# Reshaping a nanobody's interface with a UPF0102 protein

The nanobody covers a helical face of UPF0102 protein SAMN05444166_5756, along with a nearby strand and several loops.

Target sequence: MNPIVRAALNRLLGSRGERHAARYLREQGFRILAKGYRTPLGEIDLIARDGDVLVFVEVKSRRQGQPAEAVTLEKQRRLTMAALQFLARHRLLENQQARFDVVAIVWPDDRKAPTVEHFRNAFEAVGRGQMFR

Starting nanobody: DVQLVESGGGLVQAGGSLRLSCAASGFTIIEYYMYWGRQAPGKGREWVSGIYGSGGDTAYASSVKGRFTISRDNAKNTLYLQMNNLKPEDTALYYCARGEIENNRFSSYWGQGTQVTVSS

Here is the predicted structure of the unmutated complex.
């Protein structure tokens, strides 16, 4: 596949994947607070509430048959930094429950609806000492 | 023991400048997300600016961007907020804070604060 065509298809899948993830989360009773939250410290695809818990969501899209890819430690670190800024910026109560979820959107070859894999609490916040090593 | 001690507040005319300091002890500030918040009379606490990582990645509330500069001196374990072109709406008790997420909970350690009063 032409690299330019592959890059364009990946952008389309990412865009559709985020819309599907948001719809899935709403169907599960989550309330979406933000999409595409960007900071100098990092980016978060979706921010949602699951009851009293604030959920920072990484959305991954892939075609069926492709191996799933883990969220790298560097990505986990950047997500943690962005989450800290969001929590501090929005004057949320101290002791606010917060977690990191991954939502994977798997696109089939045959134009059927995608499947959603939701990994609750997919990784812990990167610890204070580990953020700088 | 973790301790944060703010200083440098005071009374200043609109358009003036102040520099706030936050001396930290019991931990090394470069290892944490450090930030300034403020609380105006009758309002909740508002995030002002944060600094994170060894490279000093910074962020600012839109109301202060271009006027305020967060910085730190790692050798002195001290956080700073340079405040220029101060406005009456900047009047508040300013707090230094260390933020963290641990065991799926956000928490902050706060100092006692230093008062900034901007007269028109």
């Amino acid at each position: 596949m032409n690299p330019i065509v592959r890059a364009a298809l990946n952008r389309l899948l990412g865009s559709r994947g985020e819309r599907h993830a948001a719809r899935y989360l709403r169907e599960q009773g989550f309330r979406i607070l933000a999409k595409g939250y960007r900071t100098p410290l990092g980016e978060i695809d979706l921010i949602a509430r699951d009851g009293d818990v604030l959920v920072f969501v990484e959305v991954k899209s892939r075609r069926q048959g492709q191996p799933a890819e883990a969220v790298t430690l560097e990505k986990q670190r950047r997500l943690t930094m962005a989450a800290l800024q969001f929590l501090a910026r929005h004057r949320l109560l101290e002791n606010q429950q917060a977690r990191f979820d991954v939502v994977a959107i798997v696109w089939p070859d045959d134009r059927k609806a995608p499947t959603v894999e939701h990994f609750r609490n997919a990784f812990e916040a990167v610890g204070r000492g580990q953020m700088f090593r | 023991d973790v301790q944060l001690v703010e200083s440098g507040g005071g009374l200043v005319q609109a358009g003036g400048s102040l520099r706030l300091s936050c001396a930290a002890s019991g931990f090394t500030i470069i290892e944490y997300y450090m930030y300034w918040g403020r609380q105006a009379p009758g309002k909740g606490r508002e995030w002002v600016s944060g600094i994170y990582g060894s490279g000093g990645d910074t962020a600012y509330a839109s109301s202060v961007k271009g006027r305020f500069t967060i910085s730190r001196d790692n050798a002195k374990n001290t956080l700073y907020l340079q405040m220029n072109n101060l406005k009456p709406e900047d009047t508040a008790l300013y707090y230094c804070a260390r933020g963290e997420i641990e065991n799926n909970r956000f928490s902050s350690y706060w100092g006692q604060g230093t008062q900034v009063t901007v007269s028109s």

All structures and binding changes here are computed predictions, not experimental observations. Each round alters the template, meaning the best design so far. Numbering is sequential along each chain, with no antibody scheme, and residues are the nanobody's unless marked as the target's.

## Round 1: asparagine in place of Tyr33, threonine in place of Tyr35

How do smaller polar residues fare in the first binding loop, CDR1?

The design ranks far lower. Tyr33 lies against target Leu41, Leu84, Gln85 and Ala88, the last also touching Tyr35. The variant has no reliable pose, perhaps because short side chains cannot cover this mostly nonpolar patch.

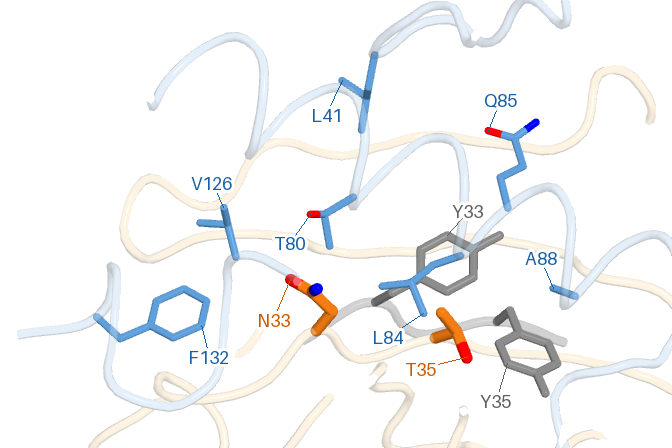
Asn33 and Thr35 (orange) replace tyrosines (gray) near target Leu84 and Ala88 (blue). These views use one predicted model apiece and draw its polar contacts as dashes; the description keeps to bonds found in a majority of the models.

## Round 2: tyrosine in place of Arg98, threonine in place of Ser108

What follows from changing both ends of CDR3?

Predicted binding is greatly reduced. Arg98 sits near the like charge of target Arg128, and Ser108 grazes target Glu94. Despite removing a possible repulsion, the pair leaves the placement uncertain, which these contacts do not explain.

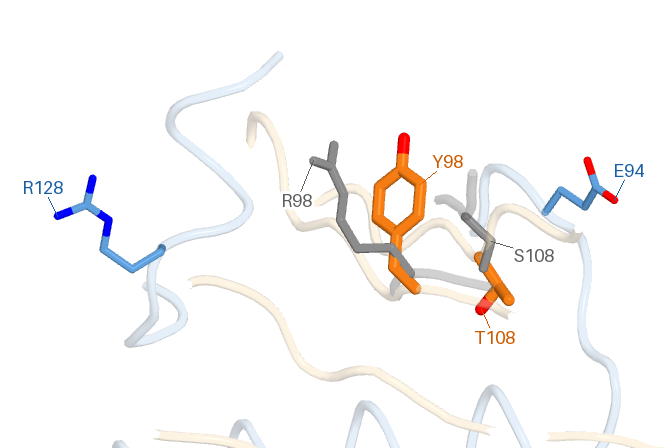
Tyr98 and Thr108 with target Glu94 and Arg128.

## Round 3: leucine in place of Glu100

Does trading this CDR3 charge for a hydrocarbon matter?

Predicted binding is essentially unchanged, and the template stays. Glutamate skims target Leu84 and Arg128; leucine skims target Leu84 and Gln130. Both are probably too peripheral to contribute much.

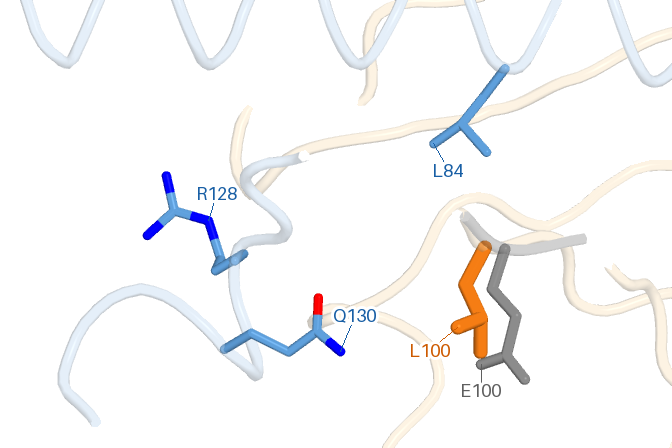
Leu100 with target Leu84, Arg128 and Gln130.

## Round 4: tryptophan in place of Tyr33, arginine in place of Tyr52

What about a larger CDR1 ring with a CDR2 charge?

The pair comes out far behind in the prediction, without a dependable pose. Both tyrosines contact target Leu41 and Leu84, and Tyr52 also meets target Met81, Met131 and Phe132. Charge may suit this greasy surface poorly, though the added bulk could also be responsible.

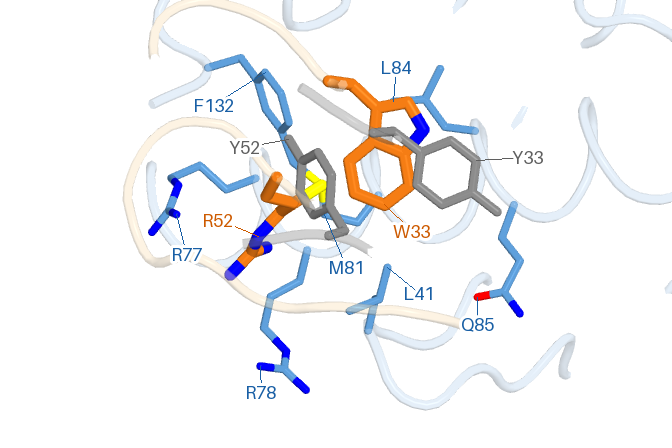
Trp33 and Arg52 with target Leu41, Met81 and Leu84.

## Round 5: serine in place of Ile30, phenylalanine in place of Tyr52

What happens when CDR1 gains a hydroxyl and CDR2 sheds one?

The design ranks about level, so neither is kept. Position 30 loses a faint contact with target Phe132, and the ring at 52 retains only target Met81. Gains elsewhere, including a salt bridge from Arg45 to target Glu94, may compensate.

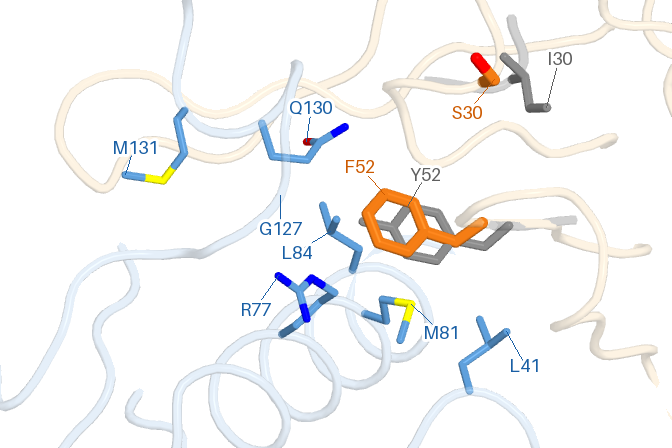
Ser30 and Phe52 with target Met81 and Met131.

## Round 6: leucine in place of Phe106

How does an aliphatic side chain compare with this CDR3 ring?

It ranks lower. Phe106 rests on target Leu84 and Leu87 while its backbone hydrogen-bonds to target Asn95 and Gln96. Leucine yields no trustworthy arrangement, suggesting that hydrophobicity alone is insufficient.

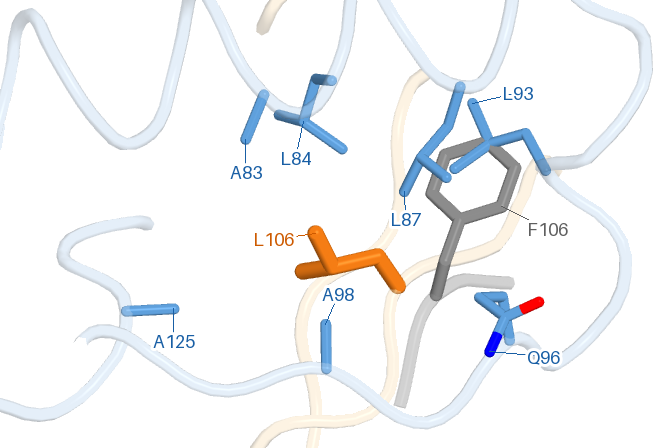
Leu106 with target Leu84, Leu87 and Gln96.

## Round 7: phenylalanine in place of Asn104, tyrosine in place of Ser107

What do two more rings in CDR3 bring?

Predicted binding is reduced, and the pose is uncertain. Asn104 hydrogen-bonds to target Asn121 and pairs backbones with target Ala98, whereas Ser107 only brushes target Glu94 and Asn95. Losing the amide is a plausible cause, but it is not tested alone.

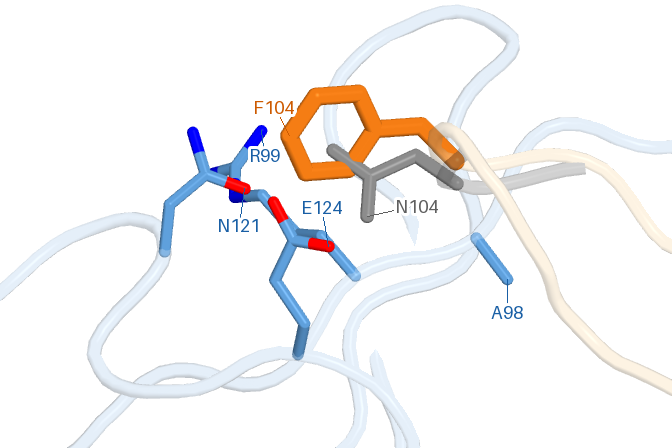
Phe104 with target Ala98 and Asn121.

## Round 8: leucine in place of Ile30, methionine in place of Ser108

How do these nonpolar replacements in CDR1 and CDR3 rank?

Far lower, with no convincing placement. The original residues only graze target Phe132 and Glu94, respectively, so their contacts leave the drop unexplained.

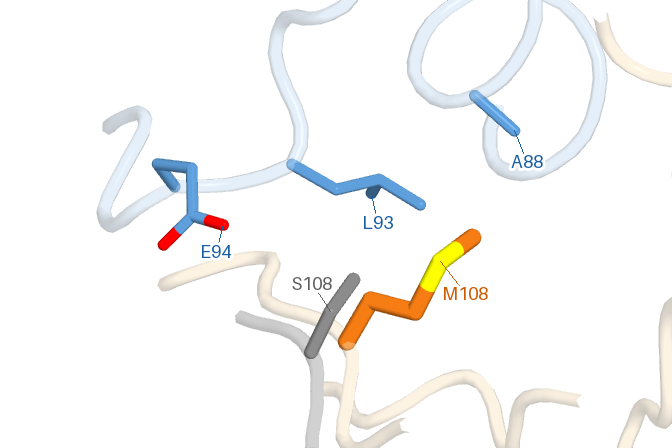
Met108 with target Ala88, Leu93 and Glu94.

## Round 9: glycine in place of Ala59

Does one CDR2 methyl group make a difference?

The prediction is about even, and alanine stays. It sits against target Pro40, which glycine scarcely reaches, so that contact appears to count for little.

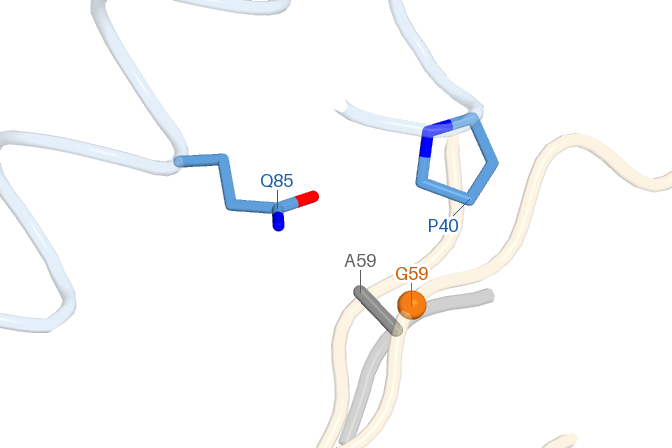
Gly59 with target Pro40 and Gln85.

## Round 10: serine in place of Tyr33

What does a hydroxyl without the ring do in CDR1?

Predicted binding is sharply reduced, and no clear pose emerges. This replacement isolates position 33, where the ring's coverage of target Leu41, Leu84, Gln85 and Ala88 probably helps seat the nanobody.

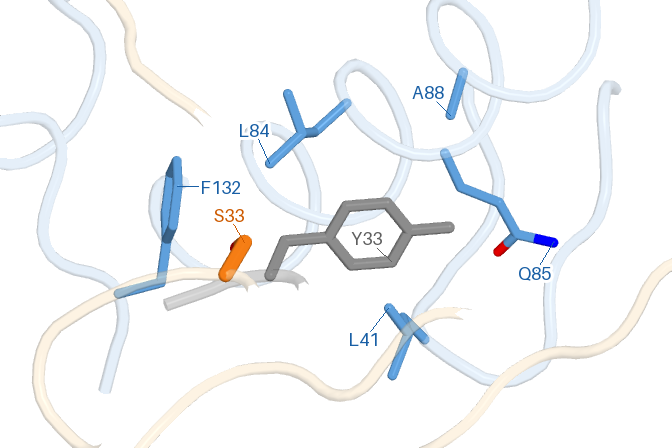
Ser33 with target Leu41, Leu84 and Ala88.

## Round 11: aspartate in place of Glu31, phenylalanine in place of Tyr52

How does a shorter CDR1 acid combine with phenylalanine in CDR2?

The pair ranks higher and becomes the template. Glu31 merely brushes target Arg128, whereas Asp31 settles against target Gly129. Phe52 keeps target Met81, Met131 and Phe132 but loses target Leu41 and Leu84. Tyr35 and Phe106 also gain target Leu93. Round 5 hints that aspartate matters, though neither replacement is isolated.

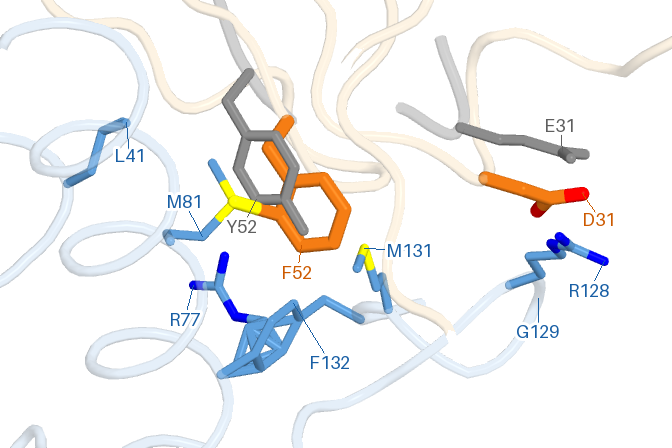
Asp31 and Phe52 with target Met81, Gly129 and Phe132.

## Round 12: alanine in place of Gly99

What does an added methyl do in CDR3?

Predicted binding is improved, and alanine joins the template. Glycine lightly touches target Leu93, and alanine also grazes target Leu84. Elsewhere, Asp31 gains target Arg128 and Trp110 hydrogen-bonds to target Glu94. Alanine restricts backbone motion, so it may act by steadying the loop.

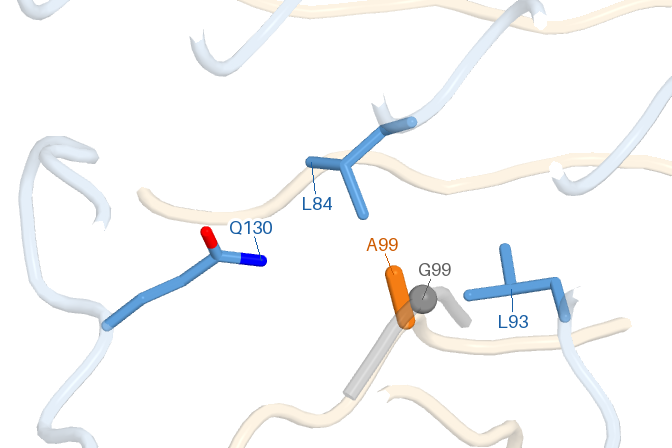
Ala99 with target Leu84 and Leu93.

## Round 13: glutamate in place of Asp31, valine in place of Ile101

What if the CDR1 acid lengthens while a CDR3 side chain shortens?

The ranking hardly moves, and the template stands. Position 31 trades packing against target Arg128 and Gly129 for glancing contacts further along that loop. Valine keeps target Ala125 but gives up target Leu84 and Phe132. The effects could be small or could cancel.

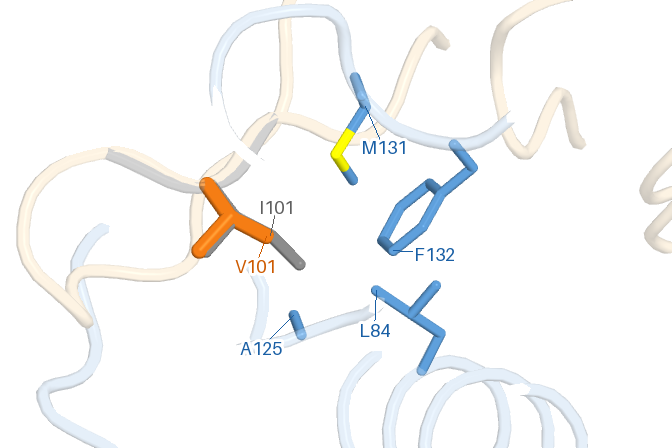
Val101 with target Leu84, Ala125 and Phe132.

## Round 14: histidine in place of Tyr32, isoleucine in place of Ser108

How does a smaller CDR1 ring fare alongside a bulkier CDR3 residue?

The design falls far behind in the prediction, and its pose shifts. Tyr32 leans on target Gln130, while histidine finds no steady partner. In this template, Ser108 hydrogen-bonds to the backbone of target Leu93; isoleucine just skims target Leu92 and Glu94. Either loss could matter.

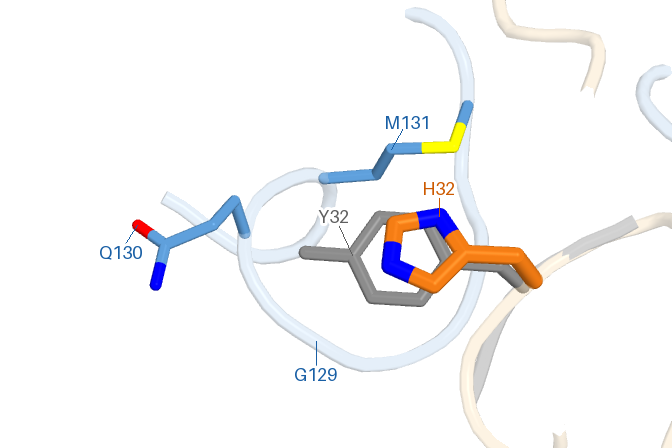
His32 with target Gly129, Gln130 and Met131.

## Round 15: tryptophan in place of Tyr33, tyrosine in place of Asp57

What comes of more aromatic surface in CDR1 and CDR2?

The variant ranks lower. Tryptophan keeps tyrosine's contact with target Leu84 and adds target Ala88, Leu93 and Met131, while position 57 stays against target Leu41. The broader packing does not explain the decline.

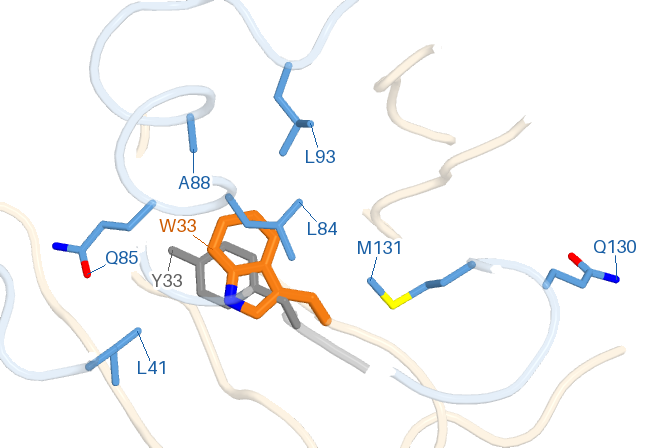
Trp33 with target Leu84, Ala88, Leu93 and Met131.

## Round 16: isoleucine in place of Phe106

How does a branched side chain serve at this CDR3 position?

Predicted binding is greatly reduced, with no reliable docking arrangement. Phe106 here nestles among target Leu84, Leu87, Leu93, Ala98 and Phe100. Together with round 6, this suggests that the pocket favors a large, flat ring.

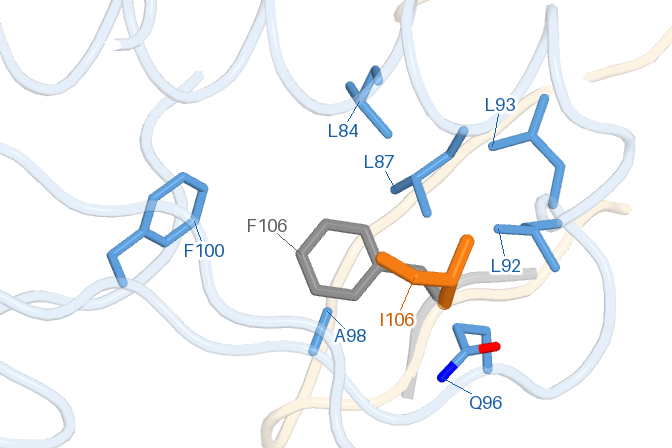
Ile106 with target Leu84, Leu87, Leu93 and Phe100.

## Round 17: glutamate in place of Asp57, valine in place of Ile101

What does a longer CDR2 acid do alongside valine in CDR3?

The pair comes out ahead in the prediction and is kept. Glu57 retains aspartate's contact with target Leu41, adds target Met81 and forms a salt bridge with target Arg77. Val101 again holds only target Ala125. Since valine's pairing in round 13 is neutral, glutamate's longer reach is the likelier, though unproven, explanation.

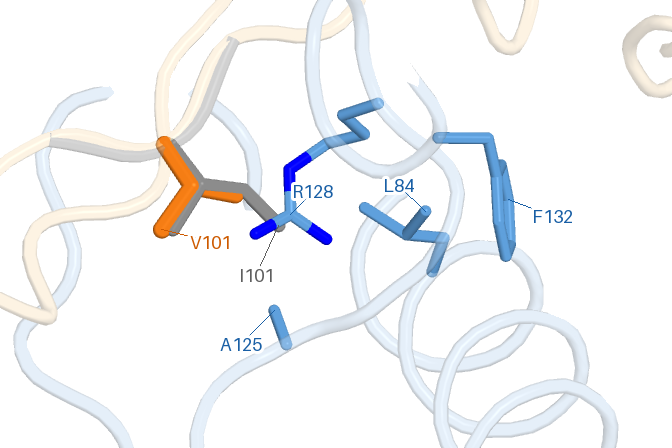
Val101 with target Leu84, Ala125 and Arg128.

## The resulting design

The best design carries Asp31, Phe52, Glu57, Ala99 and Val101. It ranks far higher than the start, with a confidently modelled interface.

Final nanobody: DVQLVESGGGLVQAGGSLRLSCAASGFTIIDYYMYWGRQAPGKGREWVSGIFGSGGETAYASSVKGRFTISRDNAKNTLYLQMNNLKPEDTALYYCARAEVENNRFSSYWGQGTQVTVSS

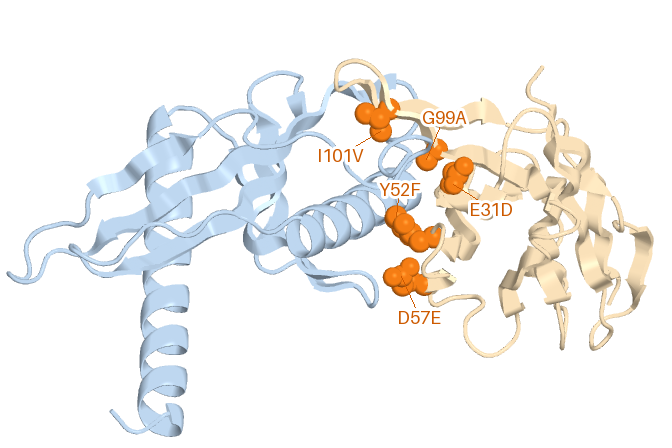
The final complex, with the target pale blue, the nanobody pale orange and changed side chains as orange spheres.

## What this target wants

The predictions favor aromatic rings over the target's nonpolar surface: Phe106 among its leucines, Tyr33 on target Leu84 and Phe52 on target Met81, with framework Trp47 covering more of the helix. Around that core, they favor polar residues that make hydrogen bonds, notably Asn104 and Ser108. The preferred combination also includes alanine at 99, a short acid at 31 and an acid at 57 long enough to reach target Arg77.

They disfavor small polar residues at 33 and aliphatic ones at 106. Every design with tryptophan at 33 or a larger residue at 108 also ranks lower, although each carries a second replacement that may share the blame.